Swapping side chains on a nanobody against a plant cytochrome b5 domain

A tryptophan set in a helix marks the site we are studying on the target, a cytochrome b5 heme-binding domain-containing protein from land plants. Our binder is a nanobody of 123 residues, and both chains are numbered sequentially as shown. Every structure and binding effect here is computed rather than measured.

Target sequence: MASIGDISAAQLSRYNGTNDALPILVAIRGKIYDVTSGKSFYGPGGSYAMFSGKDASRALAKMSTKQEDVVADLDGLTDKEIGVLDDWDRKFAAKYPVVGRVTDS

Starting nanobody: EVQLLESGGGEVQPGGSLRLSCAASGFTISSYFMSWYRQAPGKQREWVSVINRNGSTMYAESVKGRFTISRDNAKNTLYLQMSSLRAEDTAVYYCVREVGPDDDDEGSLEDYWGQGTLVTVKP

Predicted complex (target, then binder):
């Protein structure tokens, strides 16, 4: 569970569970969580696999599993949706270690 | 004492419907993310659906359009309405209280799992 430092969204995409030698990572509000302990959910074929190797911020705020929503962009979200995202972020922080940050603007 | 008691499982024909219930005690169901998970024999456990504290819902792609998560806060009970059931939906279904926010100290540091209820969709 060593830190991976700051990486780009393109670099993050490698950590999607398809390579057993790599951890599985999900980014939320720029923080990168190591979700490898949840491999049954985040690994290939898992019910959360669409989030793996990606920034899930918008998708979690909207409670969406649509591929187009699995992005960092929060423009246009309501205060309620931001509150939902903050609840998800707290839930991830209680379960998974933070191992880095996403550098993309 | 926190308890989650699932019920409503059973055998059903393909295309059929079932409603699962999860009676919660020892905590207020609307204060937590509440989820359904399932595990088919020989398979890994799979997330099915979640309802967050404000009532917003999210579904796994495999069940979207067929399953509906809901809750009755007065009865402190979580539900999963399942329709258009298929053989691949055969599994033990678990009610789960997800780990809570930092300011909820009691029981919030780990997910709490019910014992499960079996759903069998006949071939």
């Amino acid at each position: 569970m060593a830190s991976i430092g700051d990486i780009s969204a393109a670099q993050l995409s490698r950590y999607n569970g398809t390579n057993d030698a790599l951890p599985i990572l999900v980014a939320i509000r720029g923080k990168i969580y190591d979700v490898t302990s949840g491999k049954s959910f985040y690994g290939p074929g898992g019910s959360y696999a669409m989030f793996s190797g990606k920034d899930a911020s918008r998708a979690l705020a909207k409670m969406s599993t649509k591929q187009e929503d699995v992005v960092a962009d929060l423009d246009g979200l309501t205060d309620k949706e931001i509150g939902v995202l903050d609840d998800w972020d707290r839930k991830f922080a209680a379960k998974y270690p933070v191992v880095g940050r996403v550098t993309d603007s | 004492e926190v308890q989650l008691l699932e019920s409503g499982g059973g055998e059903v024909q393909p295309g059929g419907s079932l409603r699962l219930s999860c009676a919660a005690s020892g905590f207020t169901i609307s204060s937590y993310f509440m989820s359904w998970y399932r595990q088919a024999p020989g398979k890994q456990r799979e997330w099915v659906s979640v309802i967050n504290r404000n009532g917003s819902t999210m579904y796994a792609e495999s069940v979207k359009g067929r399953f509906t998560i809901s809750r009755d806060n007065a009865k402190n009970t979580l539900y999963l309405q399942m329709s258009s059931l298929r053989a691949e939906d055969t599994a033990v279904y678990y009610c789960v209280r997800e780990v809570g926010p930092d300011d909820d100290d009691e029981g919030s540091l780990e997910d709490y799992w019910g014992q499960g209820t079996l759903v069998t969709v006949k071939p």

That tryptophan, the target's Trp88, starts out against the binder's Phe33, Val50 and Met58. Around it are charged residues: target Asp87 pairs with binder Arg53, while target Lys91 and Lys95 meet acidic side chains from the binder's CDR3 loop. The nanobody's framework also takes part, covering target Ser40, Phe41, Ser47 and Tyr48. Each candidate is built from the running best, initially this starting design, and judged against it.

Summary for p.Phe33Leu/p.Ser56Trp: a large predicted setback. In CDR1, Phe33 lies against target Asp87, Trp88 and Lys91, while Ser56 in CDR2 touches target Met63. The candidate cannot be placed reliably, so its new contacts are unknown. Losing one ring or crowding in another could each be responsible, and the starting design stays.

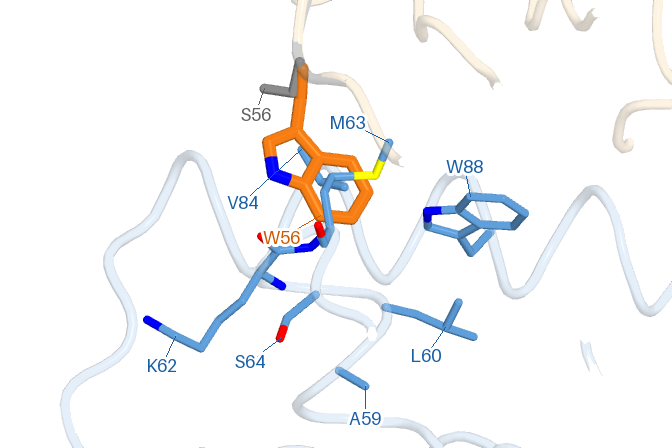
The p.Ser56Trp swap laid onto the earlier pose, with the old side chain gray, the new one orange and target residues, including Met63, Val84 and Trp88, blue. Dashes in these pictures mark polar contacts in a single prediction; the text counts only contacts that most of the models share.

In comparison to the running best, the binder carrying p.Asn54Phe shows a large gain in predicted affinity. Asn54, in CDR2, only grazes target Lys80 and Val84, whereas phenylalanine settles against both. Valine and the carbon stem of lysine offer a nonpolar surface, which probably suits a ring better than a small polar amide. This candidate becomes the running best.

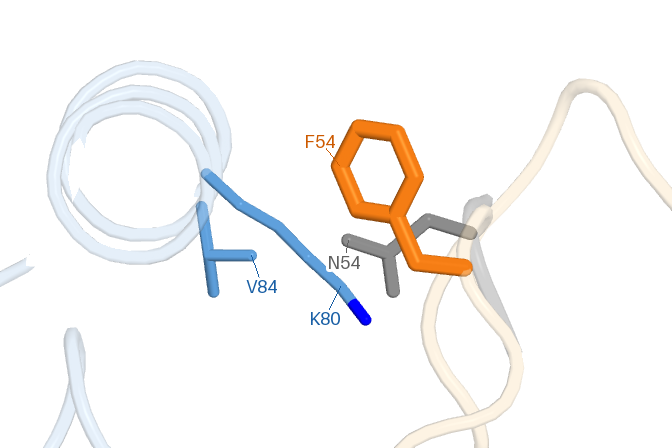
The p.Asn54Phe swap beside target Lys80 and Val84.

Let's talk about p.Asn52Phe/p.Asp102Lys. It badly hurts predicted binding. Asn52 in CDR2 rests on target Met63, and Asp102 in CDR3 sits at the edge of target Arg90. No dependable complex emerges after the swaps. The ring may lack room, or the new positive charge may repel the arginine, but a pair cannot tell us which. Neither is kept.

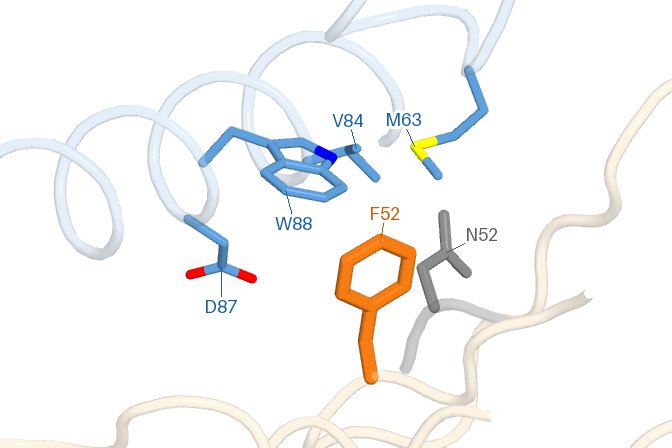
The p.Asn52Phe swap among target Met63, Val84, Asp87 and Trp88.

Summary for p.Leu109Val: a predicted improvement. Leu109 in CDR3 brushes target Ala94, and the shorter valine makes no lasting contact with the target in this model. The contacts do not explain the gain, although a side chain that branches close to the backbone might influence the loop's shape. Val109 joins Phe54 in the running best.

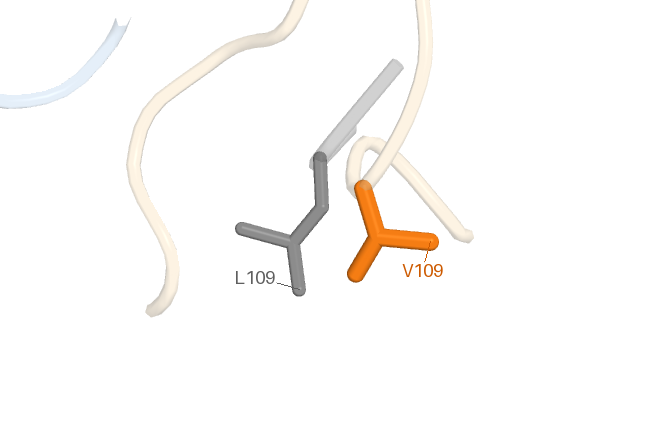
The p.Leu109Val swap, with no target residue near enough to draw.

Compared with the running best, the binder carrying p.Val99Ala shows a steep loss of predicted affinity. Val99 in CDR3 nestles against target Lys91 and Ala94, and with alanine the binder finds no convincing position. Valine's methyl groups probably fill space along the helix that alanine leaves empty, so we keep valine.

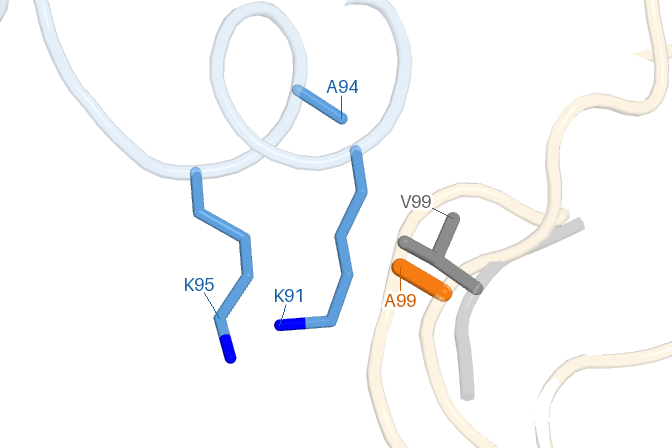
The p.Val99Ala swap near target Lys91, Ala94 and Lys95.

Let's turn to p.Phe33Met/p.Ser56Ile. It is predicted to hurt binding severely. Met33 retains the old ring's contacts with target Asp87 and Trp88 but loses Lys91. Ile56 still meets target Met63 and now reaches Lys80. Meanwhile the binder shifts, and its Glu98 loses a salt bridge to target Lys95. A new contact in one place can come with losses elsewhere, and both swaps are dropped.

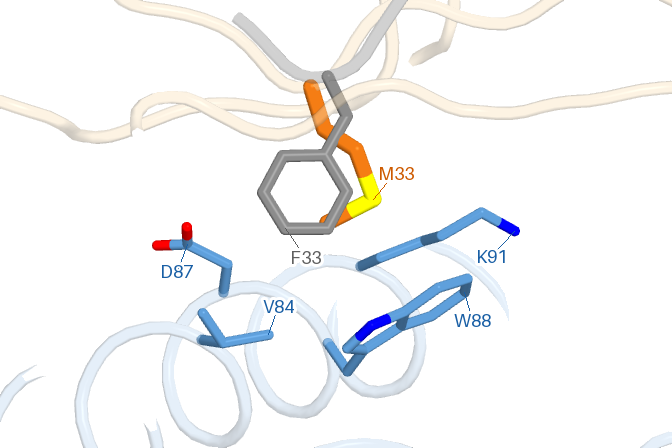
The p.Phe33Met swap facing target Val84, Asp87, Trp88 and Lys91.

Summary for p.Asp102Ala: a predicted setback. The aspartate only skims target Arg90, and alanine has no stable partner. Binder Val99 gains a backbone hydrogen bond to target Lys91 and contact with Lys95, yet these do not compensate. Opposite charges attract without close packing, which may be why Asp102 is worth keeping.

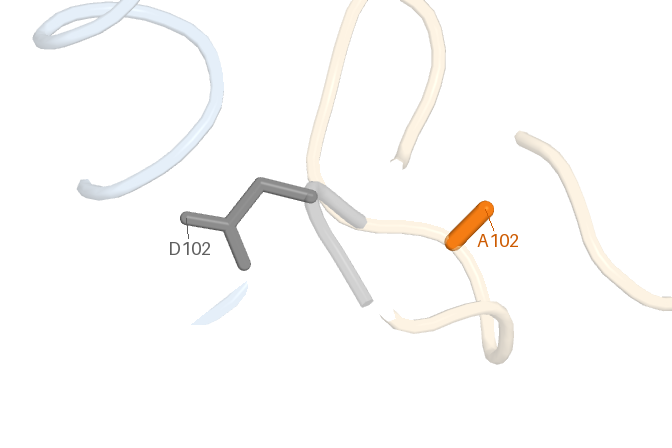
The p.Asp102Ala swap, with the old binder laid onto the new pose and no target residue close enough to show.

Against the running best, the binder carrying p.Arg53Lys/p.Ser56Phe shows a large loss of computed affinity. Beforehand, Arg53 forms a salt bridge with target Asp87 and Ser56 adjoins target Met63. Afterward, the complex is too uncertain to read. Lysine preserves the charge but not arginine's flat, forked hydrogen-bonding group, and phenylalanine adds considerable bulk. Either might matter, and neither carries forward.

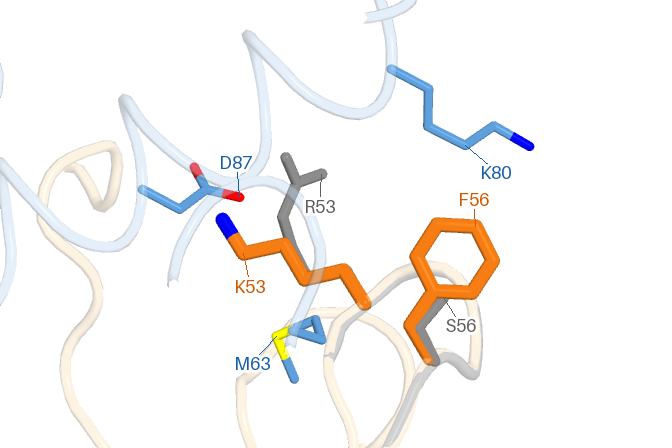
The p.Arg53Lys/p.Ser56Phe swaps laid onto the earlier pose, near target Met63, Lys80 and Asp87.

Let's talk about p.Glu98Asp/p.Asp111Glu. It helps predicted binding. Both CDR3 positions stay acidic but trade lengths. Glu98 bridges to target Lys91 and Lys95, while the shorter Asp98 holds only Lys91. Asp111 pairs with target Lys95, while the longer Glu111 reaches Lys91 as well.

Elsewhere, binder Phe33 picks up target Val84, binder Val99 meets target Asp87, and binder Gly100 gains a backbone hydrogen bond to target Arg90. The exchange seems to seat the loop better, though neither swap can be credited alone. Both enter the running best.

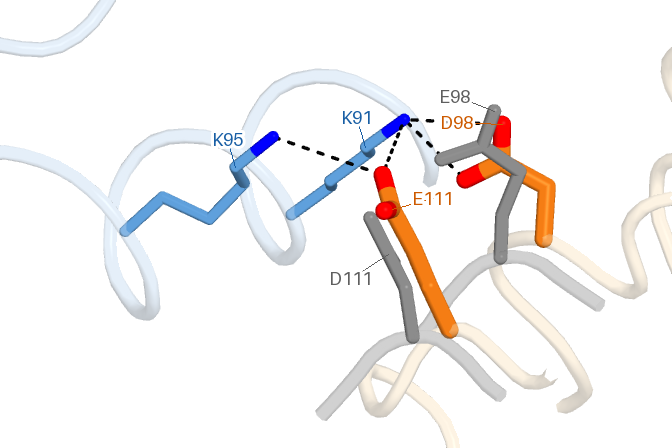
The p.Glu98Asp/p.Asp111Glu swaps with target Lys91 and Lys95.

Summary for p.Tyr32Ile: a setback in predicted binding. Neither residue at this CDR1 position holds a contact with the target. Even so, the contacts just gained by binder Phe33, Val99 and Gly100 disappear, while Val99 now touches target Ala94 and binder Pro101 touches target Arg90. The tyrosine may support the neighboring loops indirectly, and it stays.

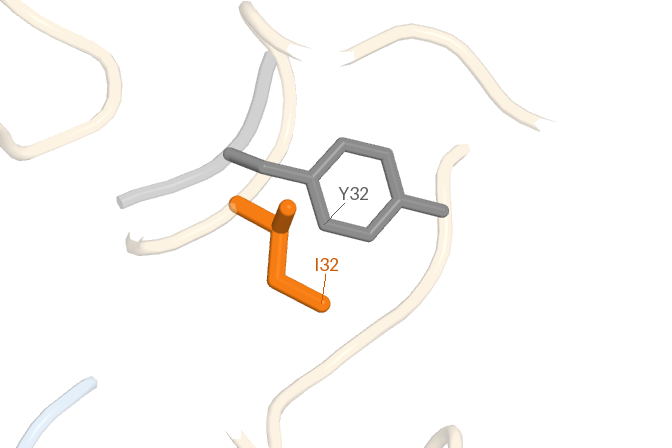
The p.Tyr32Ile swap, with no target residue within drawing range.

In comparison to the running best, the binder carrying p.Glu110Phe shows a sharp loss of predicted affinity. Glu110 in CDR3 has no consistent target partner, and the candidate yields no trustworthy complex, so contacts offer no explanation. Removing negative charge near a basic stretch of the target is one possibility, and distorting the loop is another. Glu110 remains.

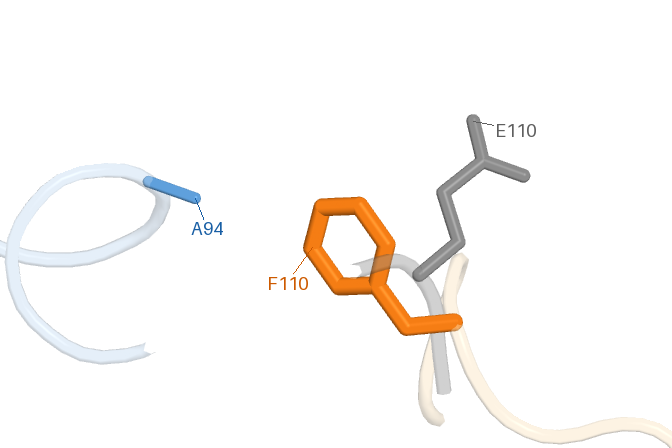
The p.Glu110Phe swap near target Ala94.

Let's consider p.Val50Phe/p.Ser56Met. It greatly hurts predicted binding. Framework Val50 sits directly against target Trp88, and Ser56 by now only lightly meets target Met63. With both enlarged, the binder has no well-defined placement. Crowding is a reasonable guess, since valine already reaches the tryptophan, but we cannot divide the blame. The pair is discarded.

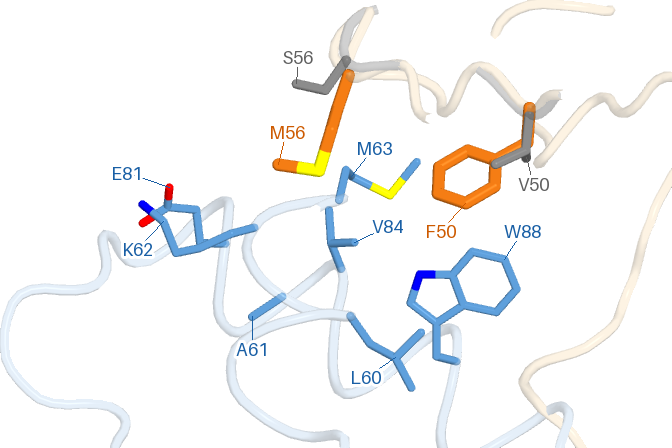
The p.Val50Phe/p.Ser56Met swaps laid onto the earlier pose, among target residues including Met63, Val84 and Trp88.

Summary for p.Gly100Tyr: a major predicted setback. Gly100 in CDR3 makes a backbone hydrogen bond to target Arg90, and the tyrosine version cannot be positioned with any certainty. Glycine permits close approaches and backbone angles that other residues find costly, so the loop may depend on it here. We keep the glycine.

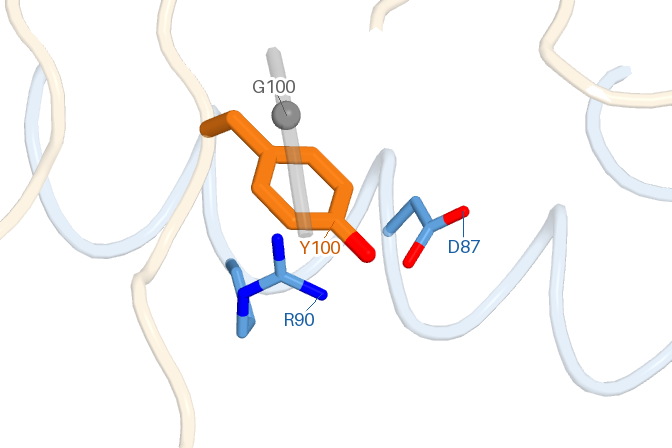
The p.Gly100Tyr swap laid onto the earlier pose, beside target Asp87 and Arg90.

Relative to the running best, which now includes Asp98 and Glu111, a repeat of p.Val99Ala shows a large loss of predicted affinity. Valine presses against target Asp87 and Lys91, whereas alanine scarcely reaches Asp87. Binder Arg45 also loses target Phe41, and target Arg90 loses both its salt bridge with binder Asp102 and a contact that binder Val109 has acquired. Valine appears to brace the wider interface, and it stays.

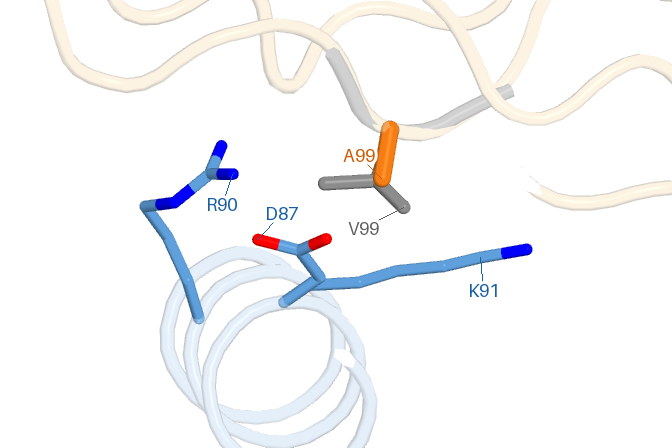
The p.Val99Ala swap with target Asp87, Arg90 and Lys91.

Let's talk about p.Ser56Leu. It is expected to hurt binding severely. Serine makes only glancing contact with target Met63, yet leucine leaves no credible complex. This isolates position 56, where tryptophan, isoleucine, phenylalanine and methionine each accompany large losses in pairs. The position probably needs a small or polar side chain, which leaves the partner swaps in those pairs unjudged. Ser56 is retained.

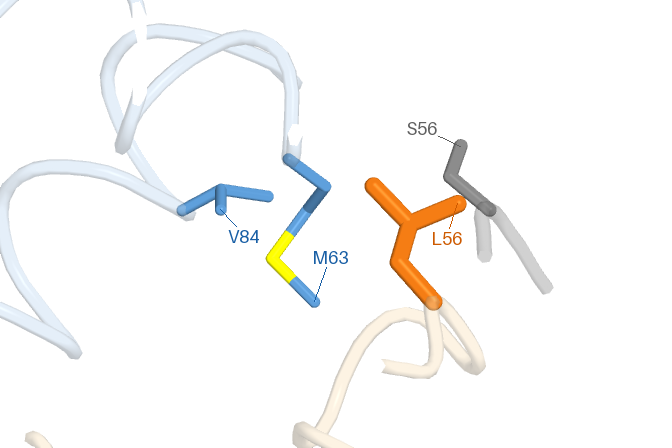
The p.Ser56Leu swap beside target Met63 and Val84.

Summary for p.Asp98Tyr/p.Pro101Gln: a large computed setback. Asp98 lies against target Lys91 and forms a salt bridge with it, while Pro101 just reaches target Arg90. The new contacts cannot be established. Tyrosine lacks the charge for that bridge, and glutamine lacks proline's hold on the backbone, so either could unsettle CDR3. Both are set aside.

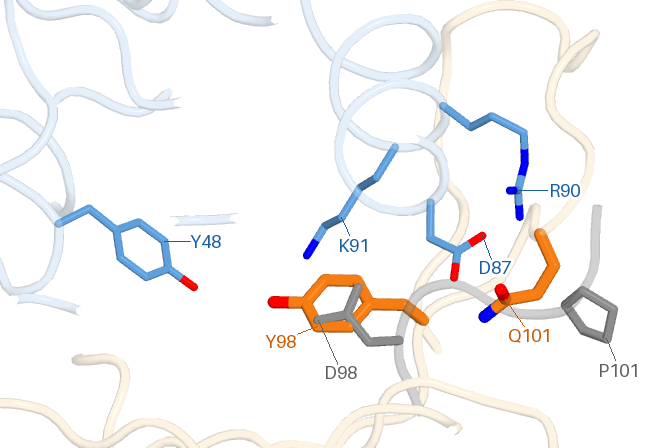
The p.Asp98Tyr/p.Pro101Gln swaps laid onto the earlier pose, with target Tyr48, Asp87, Arg90 and Lys91.

Compared with the running best, the binder carrying p.Phe54Gln shows a loss of predicted affinity. Glutamine keeps the contact with target Lys80 but gives up Val84, which binder Phe33 also loses. Binder Arg53 ends up near the like-charged target Arg90. With both asparagine and glutamine trailing phenylalanine, nonpolar coverage of target Val84 looks like the useful feature. Phe54 stays.

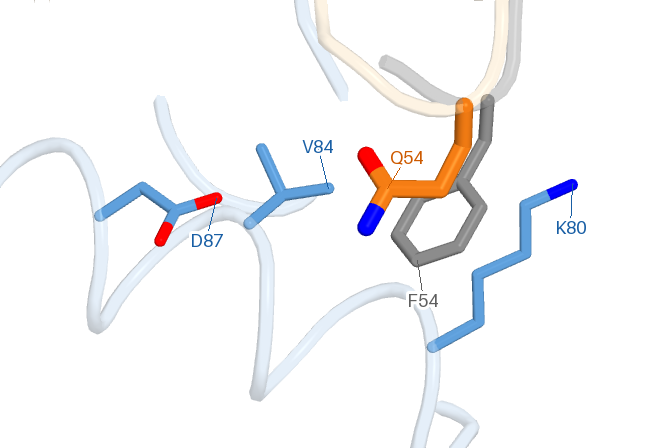
The p.Phe54Gln swap near target Lys80, Val84 and Asp87.

The overall best design carries p.Asn54Phe/p.Glu98Asp/p.Leu109Val/p.Asp111Glu. It is predicted to bind far better than the start, and its interface is modelled with confidence.

Final nanobody: EVQLLESGGGEVQPGGSLRLSCAASGFTISSYFMSWYRQAPGKQREWVSVINRFGSTMYAESVKGRFTISRDNAKNTLYLQMSSLRAEDTAVYYCVRDVGPDDDDEGSVEEYWGQGTLVTVKP

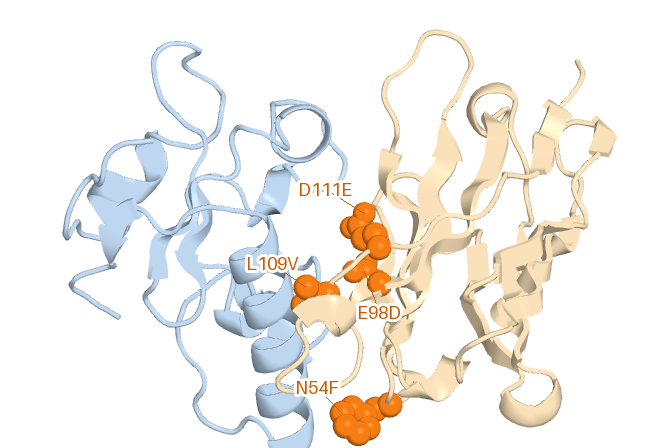
The whole final complex, with the target pale blue, the binder pale orange and the side chains that differ from the start as orange spheres.

For this target, the predictions favor nonpolar cover over Val84 and Trp88, supplied by the binder's aromatic Phe54 and Phe33 and its compact Val50. Beside them, binder Asn52 and Met58 meet target Met63, and the framework rings Tyr37 and Trp47 engage target Phe41 and Tyr48. Of these binder positions, only 54 is tested alone.

They also favor complementary charges with suitable reach: binder Arg53 for target Asp87, binder Asp102 for target Arg90, and a short acid at binder position 98 together with a longer one at 111 for target Lys91 and Lys95. Within CDR3, they prefer valine at 99, glycine at 100 and valine over leucine at 109.

The swaps they disfavor put a large hydrophobic side chain at binder position 56, trim Val99, enlarge Gly100 or strip acidic residues from CDR3. Caution extends to the binder's Tyr32 and Glu110, where the replacements tried weaken predicted binding even though neither residue steadily touches the target.